Q: What is the target, and what does the starting binder look like?

A: The target is an endolysin from a prokaryotic double-stranded DNA virus; endolysins are phage enzymes that break down bacterial cell walls. The sequence may be one domain of a larger protein. The binder is a minibinder of 66 residues.

Target sequence: MFRLSNRSLQRLKGVNQVLVDITILAIEKTKIDFGVTTGVRTIQRQQELVQQGKSQTMNSYHLLQDDMTSWAVDLVAYVNGEVCWEVNVYDDIADAMKEASQQVDRKNFRLRWGGAWSVPDIANWDKSMEEAQMSYIDYKRKLKQRPFFDGPHFELNK

Starting binder sequence: DLLDLSFEELVEFWSEKYKQFERFFKKEFFEGEPDPEEYRRLVKTLDPHELDMFLDMKEFFKEEAD

Q: What does the target's site offer?

A: It has a greasy, aromatic surface formed by target residues W85, V87, I137, P147, F148 and F149. Around it lie target arginines R7, R11, R45, R141 and R146, and target acids D74, E86 and D150. The starting binder lays three helices here: W14 and Y18 on helix 1 meet the greasy surface, while helix 3 brings F60, F61 and several acids. All structures and verdicts here are computed, from predicted complexes and the scores of their interfaces, not measured. Whether any candidate really binds is unknown.

Q: Start with D1E/E59P: the first residue in the loop, and one in helix 3. What happens?

A: The calculation strongly disfavors it, and the starting design stays the reference. In the reference, D1 only grazes the target's R146, while E59 lies against the target's R45. The candidate has no dependable predicted placement, so its new contacts can't be read. Proline commonly disrupts helices, which may be why, though D1E came along too.

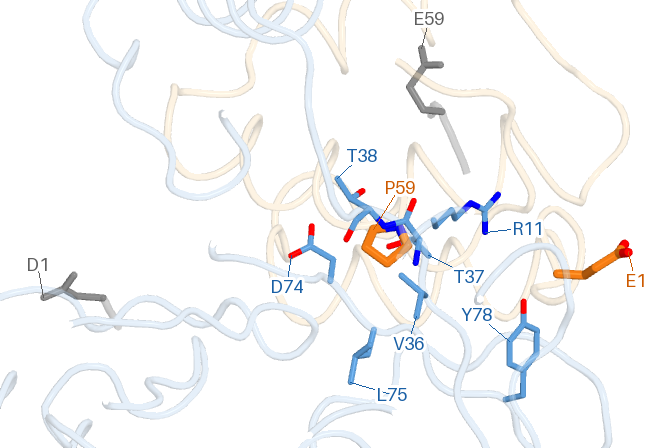
Close-up of E59P and D1E laid onto the earlier design's pose, with old side chains gray, new ones orange and target residues including R11, T37 and D74 blue. The close-ups each come from a single predicted structure, whose polar contacts are dashed; the text counts only contacts that most of the models share.

Q: What about E59D/E64D, which shortens two helix 3 acids while keeping their charge?

A: Strongly disfavored; the reference stands. Before the change, E59 rests on the target's R45 and E64 forms a salt bridge with the target's R7. Again the prediction offers no trustworthy pose. Aspartate has a shorter side chain than glutamate, so reach may matter, but the pair can't show which position is to blame.

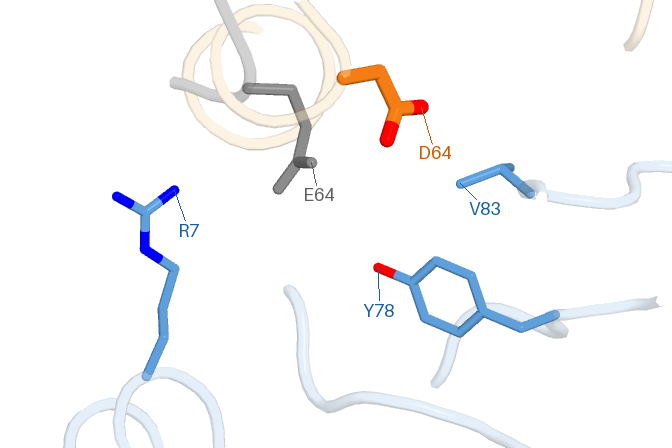
Close-up of E64D laid onto the earlier design's pose, near target residues R7, Y78 and V83.

Q: And Y39I/F60L, on helices 2 and 3?

A: This one is strongly disfavored too, and is not kept. In the reference, Y39 hydrogen-bonds to the target's Q52, and F60 nestles against the target's T37, V83 and W85. No reliable pose emerges for the candidate. Both mutations remove an aromatic ring, a plausible loss beside W85 in the case of F60, but the two effects can't be separated.

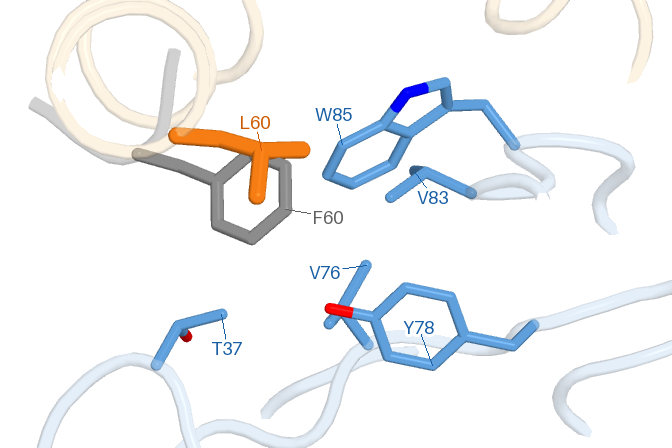
Close-up of F60L laid onto the earlier design's pose, beside target residues T37, V83 and W85.

Q: Try K26E/E64F: a charge reversal in helix 1 and an aromatic in place of an acid in helix 3.

A: The modelled interaction becomes far weaker, and the reference is unchanged. K26 has no steady target contact to begin with, whereas E64 pairs with the target's R7. The candidate's pose is too uncertain to interpret. Phenylalanine can't supply the negative charge that answers R7, which probably hurts.

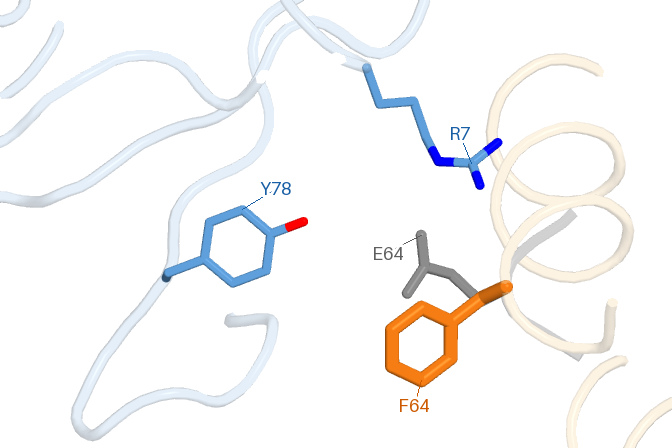
Close-up of E64F near target residues R7 and Y78.

Q: Next is E50N/F61Y, both on helix 3.

A: Disfavored, so neither mutation is kept. Position 50 touches the target's F148 only lightly before, and F148 and F149 lightly after. Y61 keeps F61's packing against the target's W85 and adds a hydrogen bond to it. Those contacts don't explain the drop; losing E50's negative charge is one possibility.

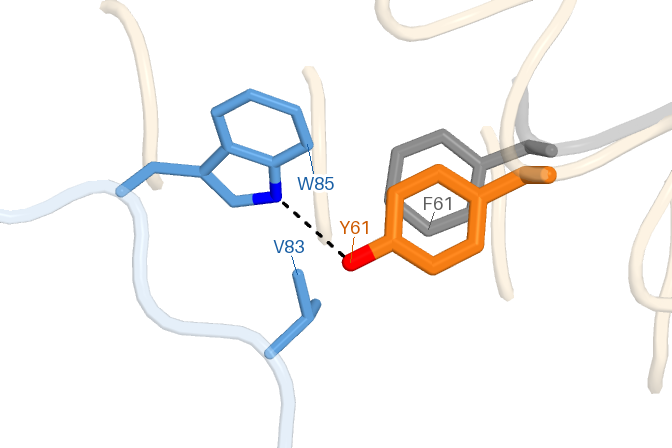
Close-up of F61Y beside target residues V83 and W85.

Q: How does V11I/E64D fare, with a slightly bulkier residue in helix 1 and a shorter acid in helix 3?

A: The calculation disfavors it, and the reference holds. I11 still packs against the target's V87, and D64 still forms the salt bridge with the target's R7. The listed contacts survive, so they don't explain the weaker prediction.

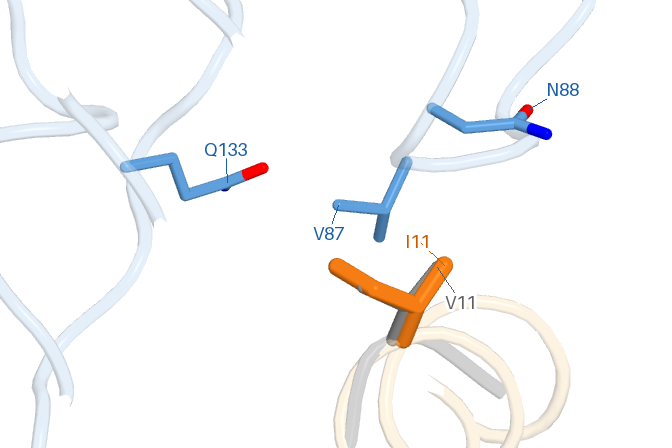
Close-up of V11I near target residues V87, N88 and Q133.

Q: Now F7Y/F61Y, a hydroxyl added to an aromatic on helix 1 and to another on helix 3?

A: Favored: the modelled interaction gets stronger, and both mutations carry forward into a new reference. F7 sits against the target's E130, Q133, M134 and I137; Y7 keeps all but the E130 packing and gains a hydrogen bond to Q133. Y61 gains one to the target's W85, though its packing there is no longer listed. The binder's D47 also picks up a salt bridge with the target's R146. Tyrosine stays aromatic while adding a polar group, which likely suits these mixed surroundings, but the credit is shared.

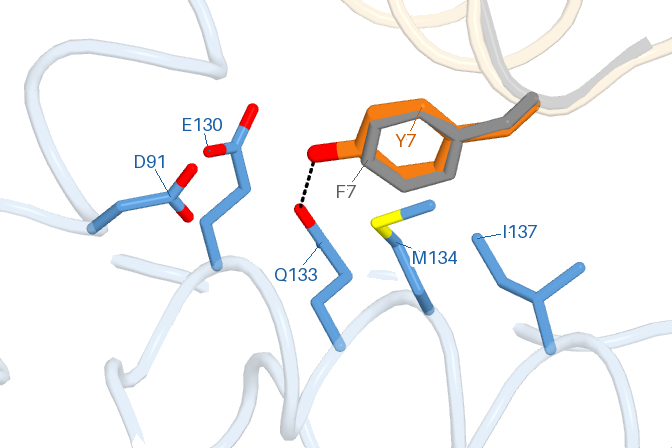
Close-up of F7Y among target residues E130, Q133, M134 and I137.

Q: On that reference, what does L5M/D56K do, in the first loop and helix 3?

A: It is strongly favored, and both mutations are carried forward, joining Y7 and Y61. D56 has a salt bridge with the target's R45 but also sits near the target's D74, which has the same charge. K56 instead forms salt bridges with the target's D74 and D150, and the binder's E59 now pairs with R45. M5 keeps the backbone hydrogen bond to the target's R141. Swapping a repulsion for two attractions is a likely reason, although L5M was never tested apart.

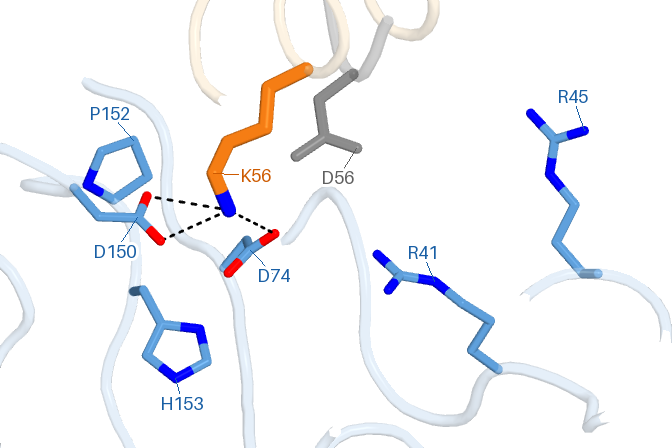
Close-up of D56K between target residues D74 and D150, with R41 and R45 nearby.

Q: What about L3E/D52A, one in the loop and one in helix 3?

A: Disfavored, so the reference remains the design with Y7, Y61, M5 and K56. L3 packs against the target's K144 and Q145; E3 merely grazes R141. Position 52 makes only faint contacts either way. The binder's W14 also loses its packing on the target's V87, I137 and F148. Trading a greasy side chain for a charged one probably costs packing at position 3.

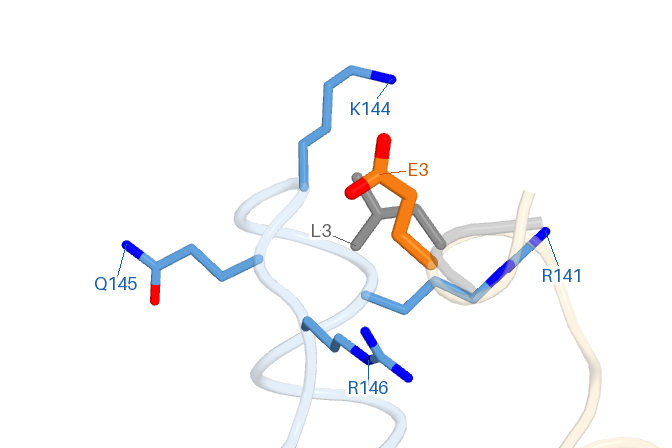
Close-up of L3E near target residues R141, K144, Q145 and R146.

Q: And K19E/H49D, putting acids on helices 1 and 3?

A: The modelled interaction gets weaker, and neither is kept. K19 lies close to the target's E86, so E19 places like charges together, a likely penalty. D49 still packs against the target's F148. W14 loses contact with V87, I137 and P147, while the binder's L10 gains P147 and F149.

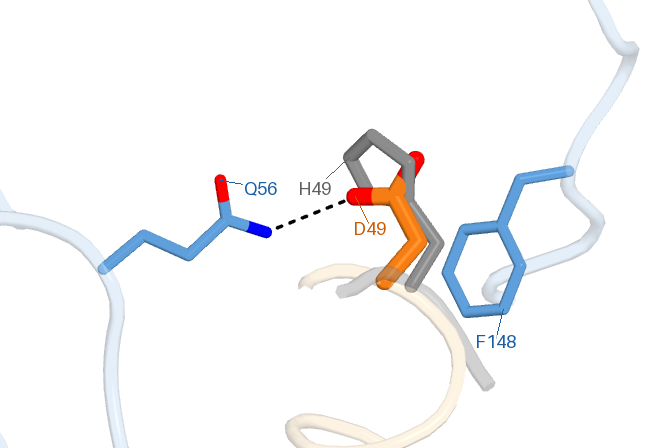
Close-up of H49D near target residues Q56 and F148.

Q: Suppose helix 1 takes W14R/K19E.

A: The calculation disfavors this as well, leaving the reference in place. W14 spans the target's V87, I137, P147, F148 and F149; R14 keeps only F149. E19 again faces the target's E86, like charge to like. Either the lost greasy surface or the repulsion could contribute, and this pair alone can't say which.

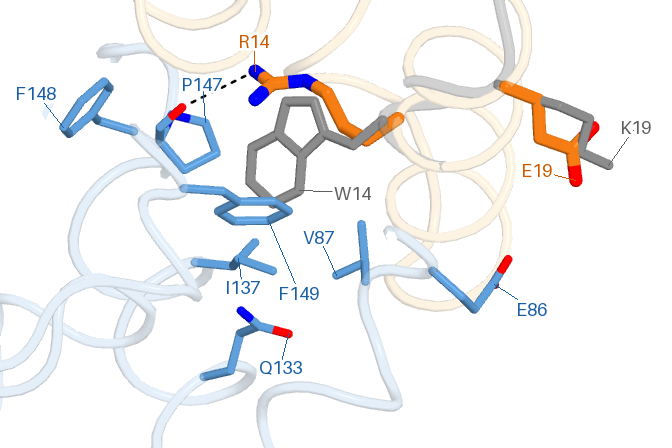
Close-up of W14R and K19E among target residues E86, V87, I137, F148 and F149.

Q: What does D47Y/Y61I do, in the loop before helix 3 and in helix 3 itself?

A: It is strongly disfavored and set aside. D47's salt bridge with the target's R146 becomes simple packing. Y61 packs on the target's V83 and W85 and hydrogen-bonds to W85; I61 has no steady target contact. Isoleucine lacks both the ring and the hydroxyl, a probable loss, though D47Y may share the blame.

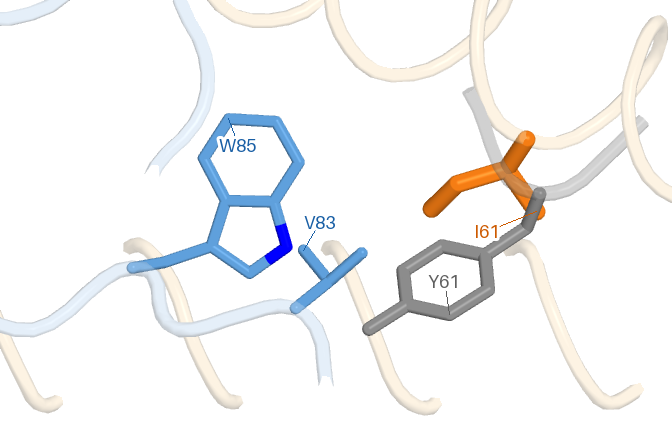
Close-up of Y61I beside target residues V83 and W85.

Q: How about W14R/H49D, on helices 1 and 3?

A: The prediction is essentially level with the reference, which is retained. R14 again keeps only F149 of the tryptophan's target contacts. D49, however, packs on the target's F148 and F149 and hydrogen-bonds to the backbone of F149. Those new contacts may offset the loss. Since W14R does worse with K19E than with H49D, K19E looks like the more harmful partner.

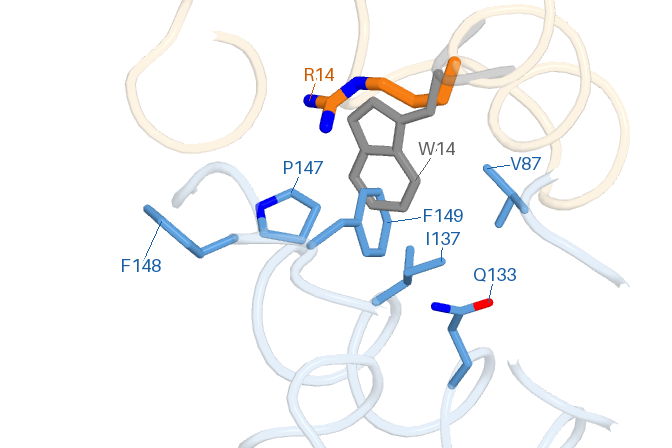
Close-up of W14R near target residues V87, I137, P147, F148 and F149.

Q: Then Y39F/M53I, on helices 2 and 3?

A: Disfavored; the reference keeps Y39 and M53. Y39 only skims the target's K54, and F39 has no steady contact. M53 packs on the target's W85 and P152, but I53 reaches only P152. The shorter side chain may leave W85 less covered. W14 also loses its contacts with V87, I137 and P147.

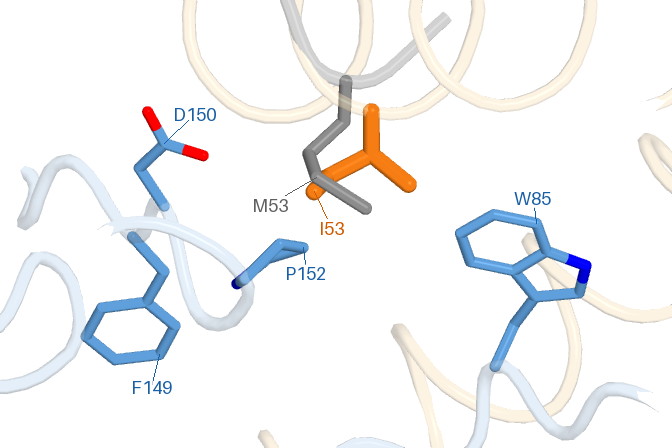
Close-up of M53I near target residues W85, D150 and P152.

Q: Does V11I/P48K, on helix 1 and at the start of helix 3, change the picture?

A: The modelled interaction weakens, so the reference stands. I11 packs on the target's V87 and N88, one more residue than V11 does, and K48 still packs on the target's Q56. Nothing at the mutated positions explains the result, though W14 again loses V87, I137 and P147.

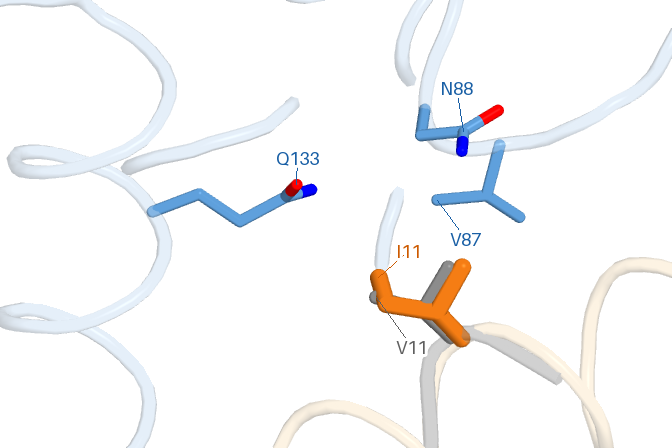
Close-up of V11I near target residues V87, N88 and Q133.

Q: What of D47G/H49L, in the loop and helix 3?

A: Disfavored, and not carried forward. G47 has no side chain to replace D47's salt bridge with the target's R146, a likely cost. L49 still packs on the target's F148, as H49 does. The pair leaves the two effects mixed.

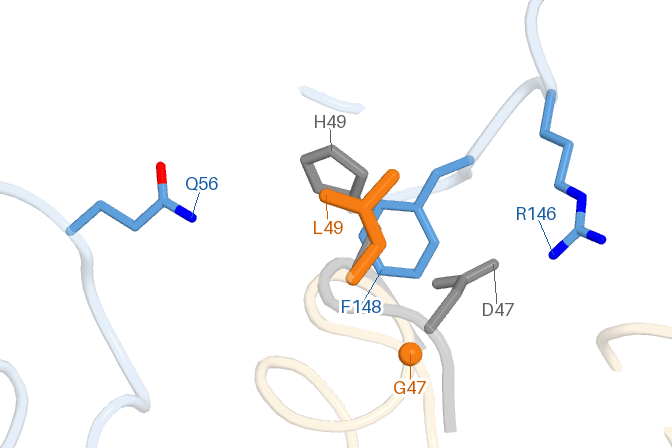
Close-up of H49L and D47G near target residues Q56, R146 and F148.

Q: And L3E/M53F, in the loop and helix 3?

A: The calculation disfavors it. E3 only brushes the target's R141, K144 and Q145, where L3 packs on the latter two. F53 touches more of the target than M53, adding F148 and D150 to W85 and P152, so extra contact there doesn't rescue the candidate. W14 loses V87 and I137, which may matter.

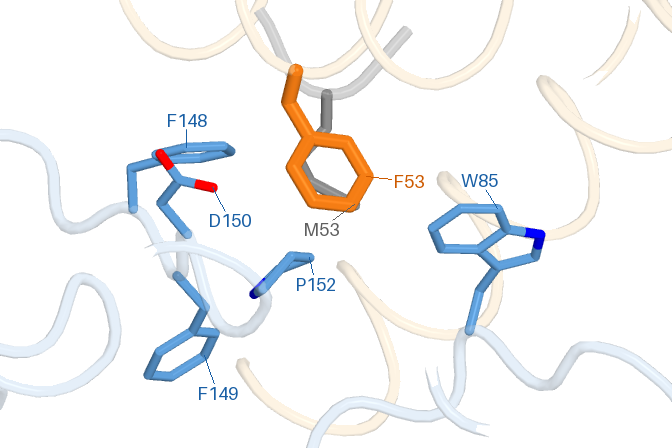
Close-up of M53F among target residues W85, F148, D150 and P152.

Q: Which design stands as the best overall?

A: The reference with F7Y/F61Y and L5M/D56K. It is strongly favored over the starting design, and its predicted interface is confident.

Final binder sequence: DLLDMSYEELVEFWSEKYKQFERFFKKEFFEGEPDPEEYRRLVKTLDPHELDMFLKMKEFYKEEAD

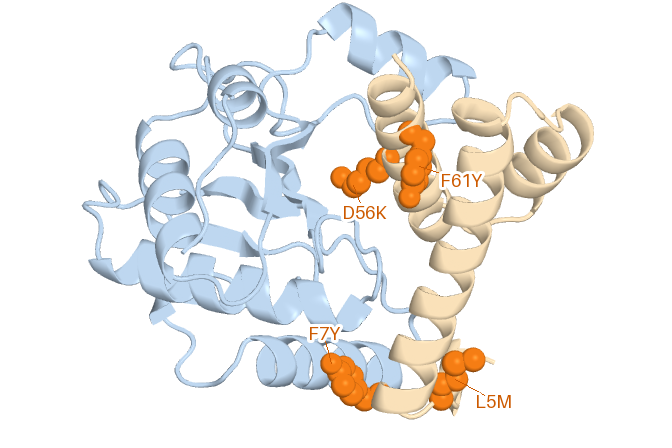
The whole final complex, with the target pale blue, the binder pale orange and the side chains that differ from the start shown as orange spheres.

Q: So what does this target want from a binder?

A: The predictions favor aromatic side chains that can also hydrogen-bond at positions 7 and 61, facing the target's Q133 and W85. Y61 is not sufficient alone: it also appears in a disfavored pair. Position 60 seems to want its phenylalanine near W85, and position 53 its methionine, since both a shorter and a larger replacement came in disfavored pairs.

Charge should complement the target. A lysine at 56 answers D74 and D150, and acids at 47, 59 and 64 answer R146, R45 and R7. At 59 and 64, even the shorter acid appeared only in disfavored pairs. An acid at 19, close to E86, is best avoided: it fared worse with both partners, while those partners together came out level.

Position 3 favors a greasy residue over glutamate, and valine at 11 is safer than isoleucine, for reasons the contacts don't reveal. W14 covers the most varied greasy surface, yet its replacement by arginine once came out level, so its importance remains unsettled. Nearly all these mutations were tested in pairs, so these are leanings of the calculation, not proven rules.